Client: This site is a helical surface with acidic side chains along one stretch, arginines along another, and leucines among them. How can a nanobody satisfy both charges while covering the nonpolar parts?

The target is a DinB-like domain-containing protein from Actinomycetota: MYDLTRATDVASLATEHAVEYADLLLTDSPKLRQRPAPEVWSPLEYACHMRDVLFVQRERALAARRWDTPEATPMGRDERVEHDGYADQRPSDVGRQLRDAAQLFANVLDRLKDEDWERTLIYSFPQRQERSVRWLALHTLHELRHHLRDMHLQLDS

The starting nanobody is: QVQLVESGGGLVQPGGSLRLSCAASGFTLSKYLVNWYRQVPGQGLEWVTSIFTDGFTIYADSVKGRFTVSRDNPKSTVSLQMNSLKPEDTGVYYCMARDPKNTRYRHWGQGTQVTVSS

A model of the two together, with the target as the first chain:
């Protein structure tokens, strides 16, 4: 369970985590593109995923501000890996894009008024449920941390 | 003048402990992400641990459960407590401070030698 009182910390922390992702993507290692198993993403694919999560979460926060409890449609996480060619992207480009995505997400969060944080959306993961913008922000940070650990572990091995 | 200075290295027997310190002067370390790396003989530079400005930490598998990183923001220091040391932990340990708002510059310490040997 997330501590919703910490939601206002997410803007600066998301930007901070994006810097670590970008630094890891500059590692001169073939492991950046290697899946440890067919069903487990490579570090580069995780970074592409988190870049895209940041863009999608930004739009979800904006939608919750405009409309009462809008639907957050699934982003197509597995389809994007193939359709957007994650494995073929350049790590330095992904790092720059991820930092920009985090800054854009942070800008939306920093401009939320107190009442905006309490607005809700229908979120589909792990199951379809009404969630606050506070929850959305903290969930985004949780995902950044989770996959940063995955990247470090794969690059360290 | 902006400086990071590591201290606390030395010679220790296997199973022993050391506490490294990374102290900043000329800047406020509390605003910085801090990474620890080590240069292990015969190998390249190896990431050891990261500590974020809010105290969130991640560790390399090789040190998890044995090493603990912490920060004391009022004192502008980061510490690395190293327990159950093994010969493969031998190396020069560096701290590196990263300003999340200024991606161009990294502040490195000079390194401190850790030697784990009988």
């Amino acid at each position: 369970m997330y501590d919703l009182t910490r939601a206002t910390d997410v803007a600066s922390l998301a930007t901070e985590h994006a810097v670590e992702y970008a630094d890891l993507l500059l590692t001169d290692s073939p492991k950046l593109r290697q899946r440890p198993a067919p069903e487990v993403w490579s570090p580069l694919e995780y970074a592409c995923h988190m870049r895209d999560v940041l863009f999608v979460q930004r739009e979800r926060a904006l939608a919750a501000r405009r409309w009462d409890t809008p639907e957050a449609t699934p982003m197509g996480r597995d389809e994007r890996v193939e359709h957007d060619g994650y494995a073929d992207q350049r790590p330095s480009d992904v790092g720059r894009q991820l930092r920009d995505a985090a800054q854009l997400f942070a800008n939306v969060l920093d401009r939320l008024k107190d009442e905006d944080w309490e607005r809700t959306l229908i979120y589909s993961f792990p199951q379809r449920q009404e969630r606050s913008v506070r929850w959305l922000a903290l969930h985004t940070l949780h995902e950044l941390r989770h996959h940063l650990r995955d990247m470090h572990l794969q690059l360290d091995s | 003048q902006v400086q990071l200075v590591e201290s606390g290295g030395g010679l220790v027997q296997p199973g022993g402990s050391l506490r490294l310190s990374c102290a900043a002067s000329g800047f406020t370390l509390s605003k910085y992400l801090v990474n620890w790396y080590r240069q292990v003989p015969g190998q390249g530079l190896e990431w050891v641990t990261s500590i974020f400005t809010d105290g969130f930490t991640i560790y390399a598998d090789s040190v998890k459960g044995r090493f603990t990183v912490s920060r004391d923001n009022p004192k502008s220091t980061v510490s690395l407590q190293m327990n159950s040391l093994k010969p493969e932990d031998t190396g020069v340990y560096y701290c590196m401070a990263r300003d999340p708002k200024n991606t161009r510059y990294r502040h490195w310490g000079q390194g401190t030698q850790v030697t784990v040997s009988s």

Consultant: All structures and outcomes here are computed predictions, unchecked by experiment. Numbering is sequential along each chain, not an antibody scheme. Each trial changes the nanobody and is compared with the baseline, the best design so far.

Client: Ile58 in CDR2 rests against the target's Leu148, Arg149 and His152. Is Ile58Leu predicted to weaken or strengthen binding?

Consultant: Strengthen, so it enters the baseline. Leucine keeps Leu148 and Arg149 but leaves His152, and the binder's Asn35 loses its hydrogen bond to the target's Glu20. These contacts don't explain the gain.

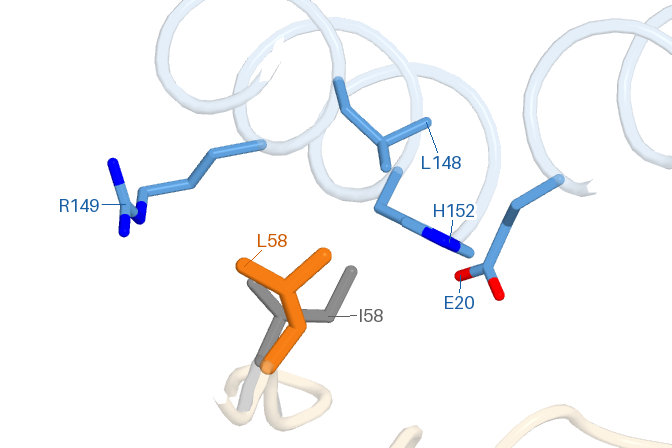
Ile58Leu beside the target's Leu148, Arg149 and His152, with the old side chain gray, the new orange and target residues blue. Here and below, any dashes link polar atoms that lie close in one sampled model; the discussion ignores those that don't recur across predictions.

Client: Phe52 in CDR2 nestles among the target's Glu16, His17, Glu20 and Leu148. How does Phe52Tyr look?

Consultant: Very poor; predicted binding deteriorates sharply. The ring loses Leu148, and its hydroxyl finds no hydrogen bond, perhaps leaving a polar group buried without compensation.

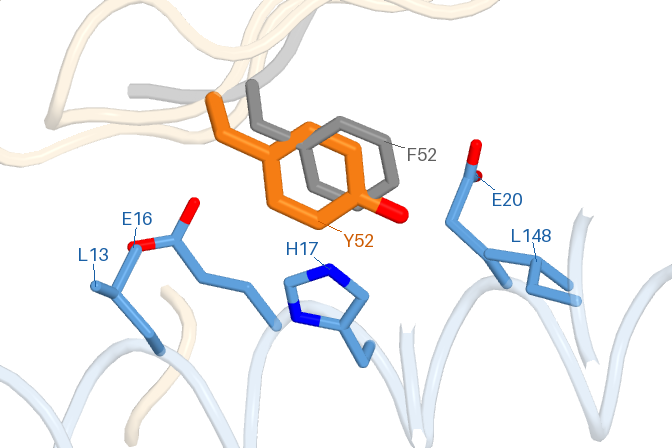
Phe52Tyr with the target's Glu16, His17, Glu20 and Leu148.

Client: Leu33 in CDR1 leans on the target's Glu16. Identify the impact of Leu33Ser.

Consultant: Predicted binding strength decreases. Serine only grazes Glu16 and Glu20. The lost packing may outweigh a new salt bridge from the binder's Asp61 to the target's Arg149.

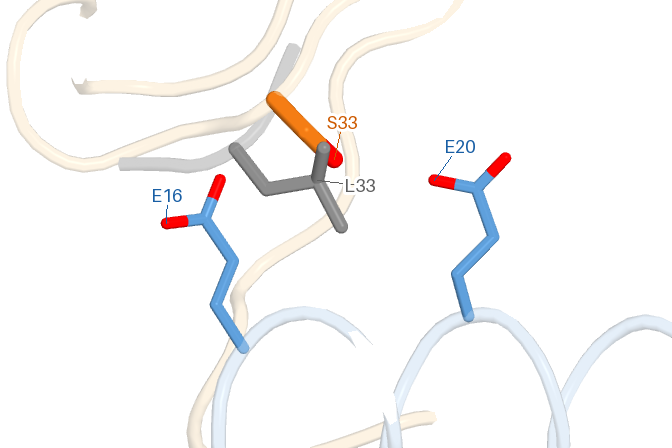
Leu33Ser near the target's Glu16 and Glu20.

Client: Pro100 in CDR3 also meets the target's Glu16. How is binding affected by Pro100Val together with Phe52Tyr?

Consultant: Very negatively, in the prediction. Valine keeps Glu16. Tyrosine retains all four of phenylalanine's neighbors and hydrogen-bonds to the target's Glu20, while the binder's Ser50 loses its bond there. Swapping partners hardly explains so large a drop.

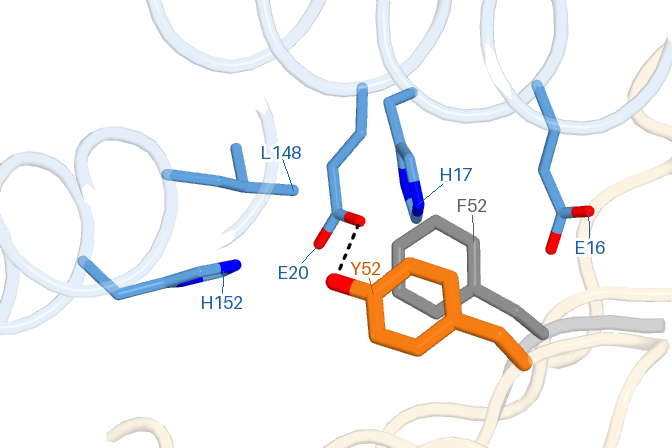
Phe52Tyr among the target's Glu16, His17, Glu20 and Leu148.

Client: Asn35 brushes the target's Glu20, Ser50 hydrogen-bonds to it, Thr53 hydrogen-bonds to Glu16, and Asp54 pairs with Arg6 and Arg145. Do Asn35Tyr, Ser50Asn, Thr53His and Asp54Val together weaken or strengthen binding?

Consultant: They weaken predicted binding greatly, and no reliable pose emerges. Changing so many polar partners probably contributes, though no single substitution can be blamed.

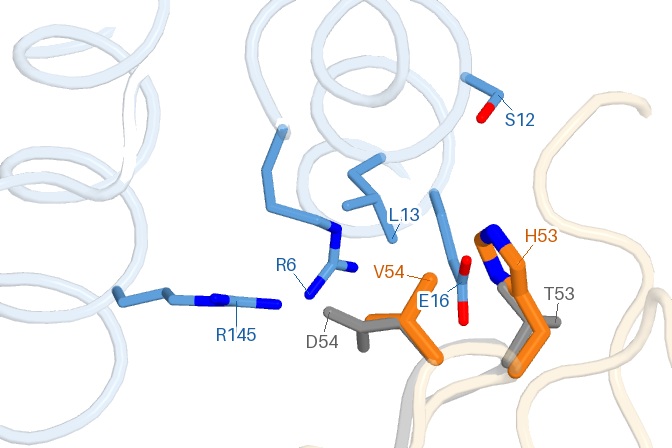
Asp54Val and Thr53His, overlaid on the earlier pose, near the target's Arg6, Glu16 and Arg145.

Client: Tyr59 in CDR2 has no lasting contact, and Thr103 in CDR3 hydrogen-bonds to the target's Arg99. How do Tyr59Trp and Thr103Ala look alongside Leu33Ser and Phe52Tyr?

Consultant: Promising: predicted binding improves, and all four join the baseline. Tyr52 hydrogen-bonds to the target's Glu20, Trp59's backbone to Arg149, and Ala103 touches Asp23; Ser33 just skims Glu16. In the binder's framework, Trp47 gains the target's Leu153 and Asp156, and Asp61 pairs with Arg149. The broader interface may explain why two individually unfavorable substitutions work in this company.

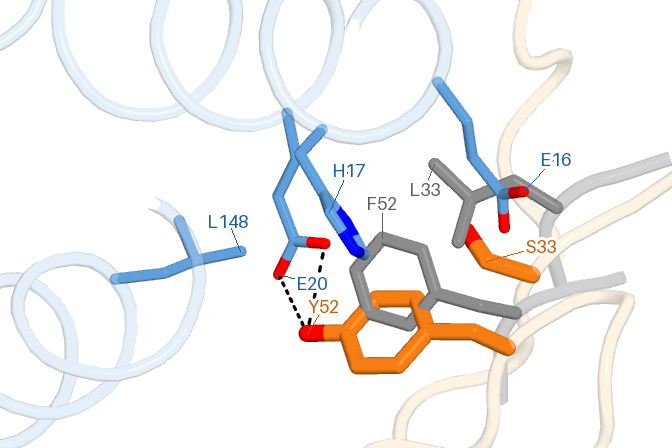
Phe52Tyr and Leu33Ser with the target's Glu16, His17, Glu20 and Leu148.

Client: Asn35 lightly contacts the target's Glu20 and His152, while Tyr52 now holds Glu20. Identify the impact of Asn35Trp with Tyr52Arg.

Consultant: Predicted binding strength falls steeply, with no dependable pose. Arginine might seem suited to glutamates, but it sacrifices the ring, and tryptophan may crowd the interface.

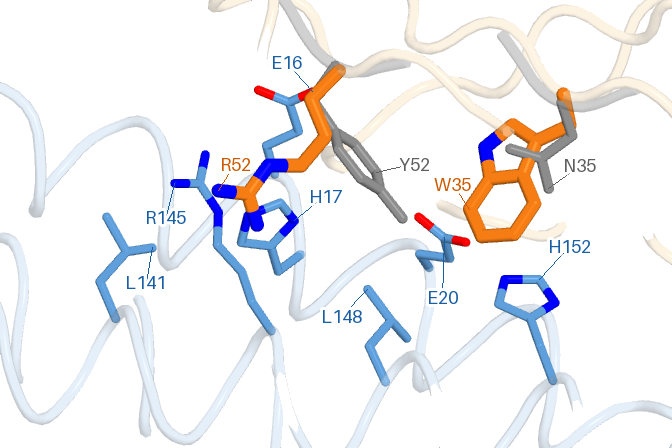
Tyr52Arg and Asn35Trp, overlaid on the earlier pose, near the target's Glu16, Glu20 and His152.

Client: Asp54 in CDR2 touches the target's Leu13 and pairs with Arg145. How is binding affected by Asp54Glu?

Consultant: Negatively, as modelled. Glutamate keeps Leu13 but switches to the target's Arg6, approaching the like-charged Asp9. One extra carbon apparently misplaces the charge.

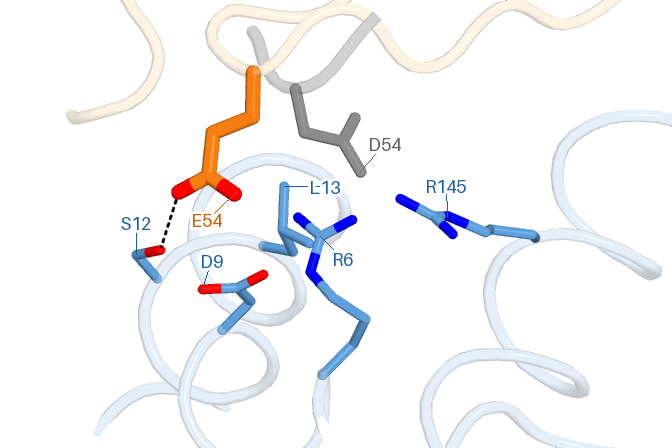
Asp54Glu among the target's Arg6, Asp9, Leu13 and Arg145.

Client: Asp54 and Phe56 both engage the target's Arg145; Ser50 grazes Glu20 and His152, and Asn102 grazes Val19 and Arg99. Do Ser50Pro, Asp54Tyr, Phe56Ile and Asn102His weaken or strengthen binding?

Consultant: The prediction is far weaker, and the pose is uncertain. Arg145 loses both its acid and its aromatic partner, and proline may distort the binder's strand.

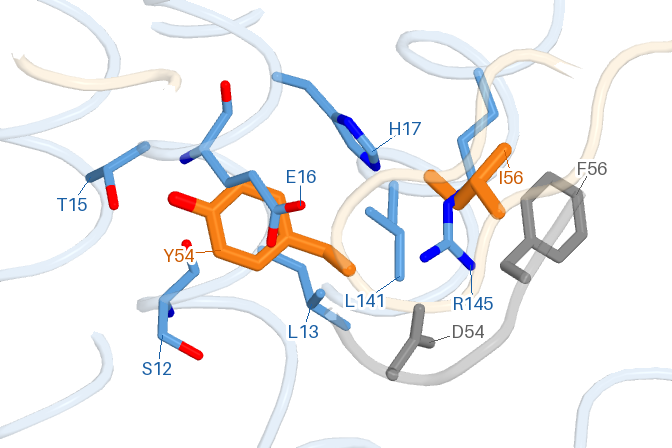
Asp54Tyr and Phe56Ile, overlaid on the earlier pose, near the target's Leu13 and Arg145.

Client: Ser33 skims the target's Glu16, and Leu58 covers Leu148 and Arg149. How do Ser33Arg and Leu58Tyr look with Tyr52Ser and Asp54Glu, which alter the Glu20 and Arg145 partners?

Consultant: Very poor: predicted binding collapses, leaving no credible pose. Losing the ring is a plausible cause, but Asp54Glu is already unfavorable alone.

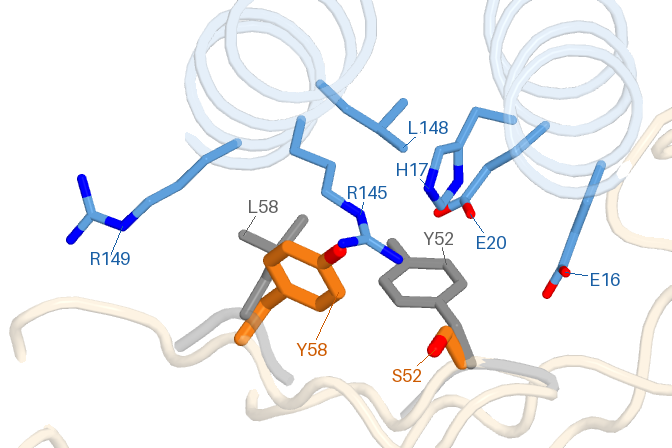
Leu58Tyr and Tyr52Ser, overlaid on the earlier pose, near the target's Glu20, Leu148 and Arg149.

Client: Tyr52 spans the target's Glu16, His17, Glu20 and Leu148. Identify the impact of Tyr52Ile alone.

Consultant: Predicted binding strength drops sharply, and no trustworthy pose remains. Hydrophobicity seems insufficient; this spot probably needs a flat ring's reach.

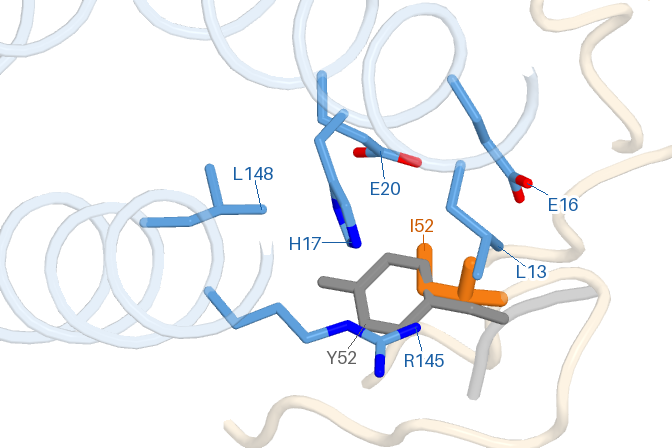
Tyr52Ile with the target's Glu16, His17, Glu20 and Leu148.

Client: In CDR3, Pro100 lies against the target's Glu16, and Arg106 forms a salt bridge with Asp23. How is binding affected by Pro100Val with Arg106Lys?

Consultant: Positively, by prediction, and both enter the baseline. Valine and lysine preserve those same contacts. The loop may sit more comfortably, but the contacts show no cause, and neither substitution earns separate credit.

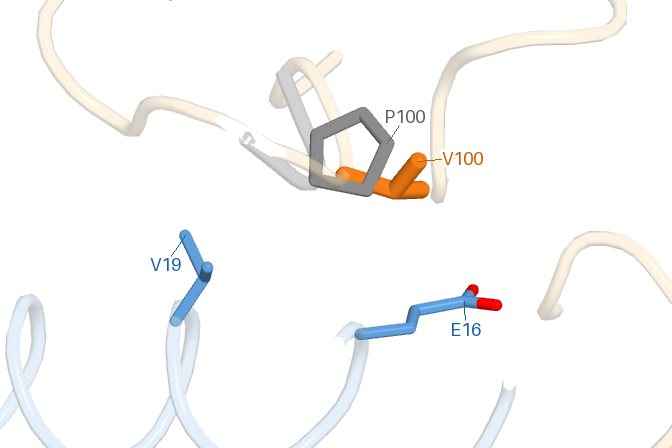
Pro100Val beside the target's Glu16 and Val19.

Client: Ser50 brushes the target's Glu20 and His152, and Asn102 brushes Val19. Do Ser50Thr and Asn102Arg weaken or strengthen binding when Tyr52Thr and Leu58Ile also change the residues covering Leu148?

Consultant: They weaken it markedly in the prediction. Ile58 keeps leucine's contacts, and Thr50 and Arg102 remain peripheral, but Thr52 reaches only the target's His17. The binder's Arg98 also loses its salt bridge to Glu20. Ring loss is again a likely contributor.

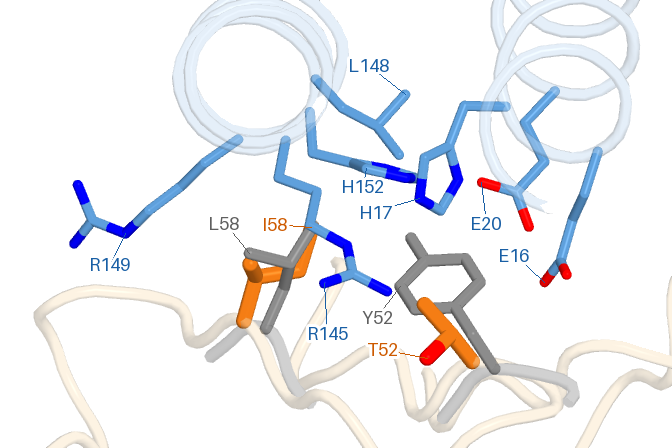
Tyr52Thr and Leu58Ile near the target's His17, Glu20, Leu148 and Arg149.

Client: Asp54 pairs with the target's Arg145, while Asp99 in CDR3 scarcely reaches Val19. How does Asp54Ser with Asp99Arg look?

Consultant: Very poor; expected binding deteriorates greatly. Serine forfeits the salt bridge and most contact with the target's Leu13, while arginine gains nothing. The missing acid probably matters, though the charge reversal could also disturb CDR3.

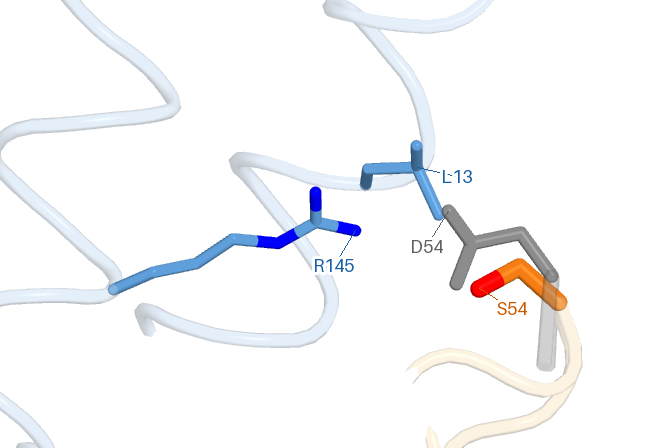
Asp54Ser near the target's Leu13 and Arg145.

Client: Leu58 sits on the target's Leu148 and Arg149. Identify the impact of Leu58Gln.

Consultant: Predicted binding strength is essentially unaffected, so the baseline keeps leucine. Glutamine instead lies against the target's Arg145 and hydrogen-bonds to its backbone, perhaps offsetting the lost packing.

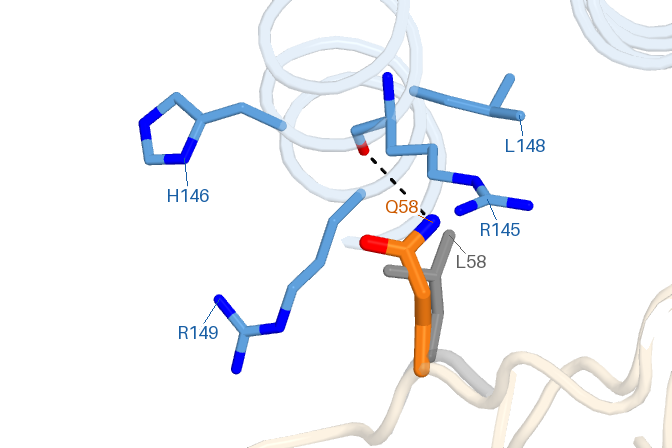
Leu58Gln beside the target's Arg145, Leu148 and Arg149.

Client: Phe56 in CDR2 lies along the target's Arg145, near Leu58's patch. How is binding affected by Phe56Ala with Leu58Tyr?

Consultant: Negatively, as computed. Alanine hardly reaches Arg145; tyrosine contacts the target's Arg145 and Arg149 but leaves Leu148. The new ring apparently cannot make up for the lost contacts.

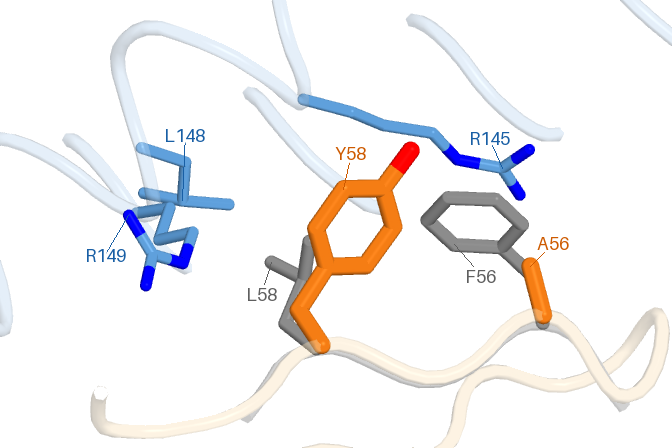
Leu58Tyr and Phe56Ala with the target's Arg145, Leu148 and Arg149.

Client: Thr53 hydrogen-bonds to the target's Glu16 through side chain and backbone, and Arg98 in CDR3 bridges Glu20 and Asp23. Does Thr53Gly with Arg98Thr weaken or strengthen binding?

Consultant: It greatly weakens predicted binding. Glycine makes no stable contact, and threonine just grazes the target's Glu20 and His152. The pose shifts, and the binder's Tyr52 loses its hydrogen bond, suggesting that one or both original residues anchor the nanobody.

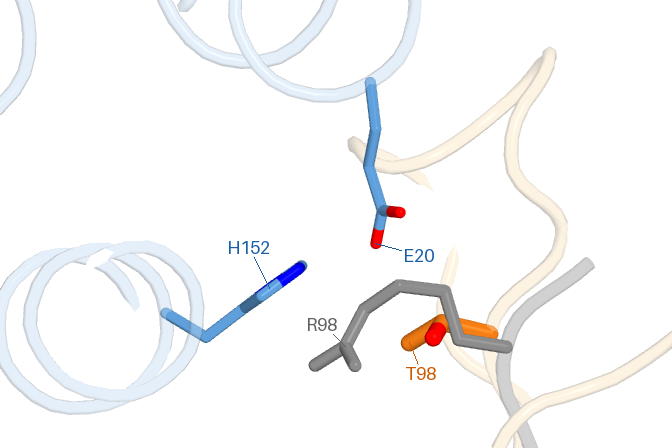
Arg98Thr near the target's Glu20 and His152, with the old binder overlaid on the new pose.

Client: Which design comes out best overall?

Consultant: The one carrying Leu33Ser, Phe52Tyr, Ile58Leu, Tyr59Trp, Pro100Val, Thr103Ala and Arg106Lys. It is predicted to bind far better than the start, with a confidently modelled interface.

Its sequence is: QVQLVESGGGLVQPGGSLRLSCAASGFTLSKYSVNWYRQVPGQGLEWVTSIYTDGFTLWADSVKGRFTVSRDNPKSTVSLQMNSLKPEDTGVYYCMARDVKNARYKHWGQGTQVTVSS

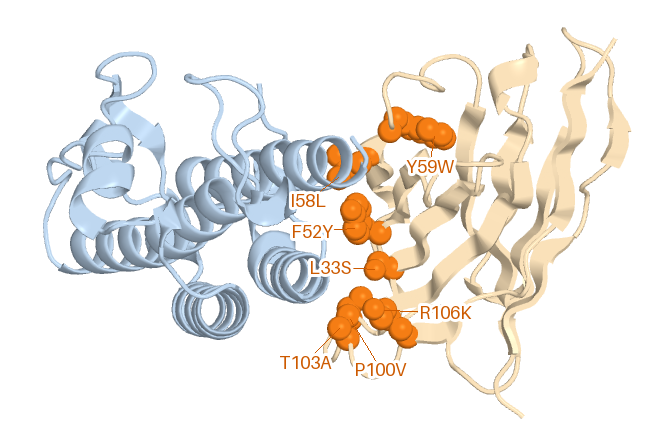
The final complex, target pale blue and binder pale orange, with side chains that differ from the start as orange spheres.

Client: What does this target want from a binder?

Consultant: The predictions favor an aromatic ring at binder position 52, between the target's Glu16, His17, Glu20 and Leu148, with tyrosine preferred only alongside other substitutions. The acidic stretch suits the binder's hydrogen-bonding Thr53 at Glu16, its Arg98 across Glu20 and Asp23, and a positive residue at 106 facing Asp23.

On the basic side, they favor the binder's short, acidic Asp54 and aromatic Phe56 at the target's Arg145, with leucine or glutamine at 58. The binder's Trp47, Trp59 backbone and Asp61 extend the interface around the target's Arg149.

They argue against removing the ring at 52, lengthening or neutralizing Asp54, or replacing several polar anchors together. Much of this rests on combined substitutions, so each position's preference needs judging with its neighbors.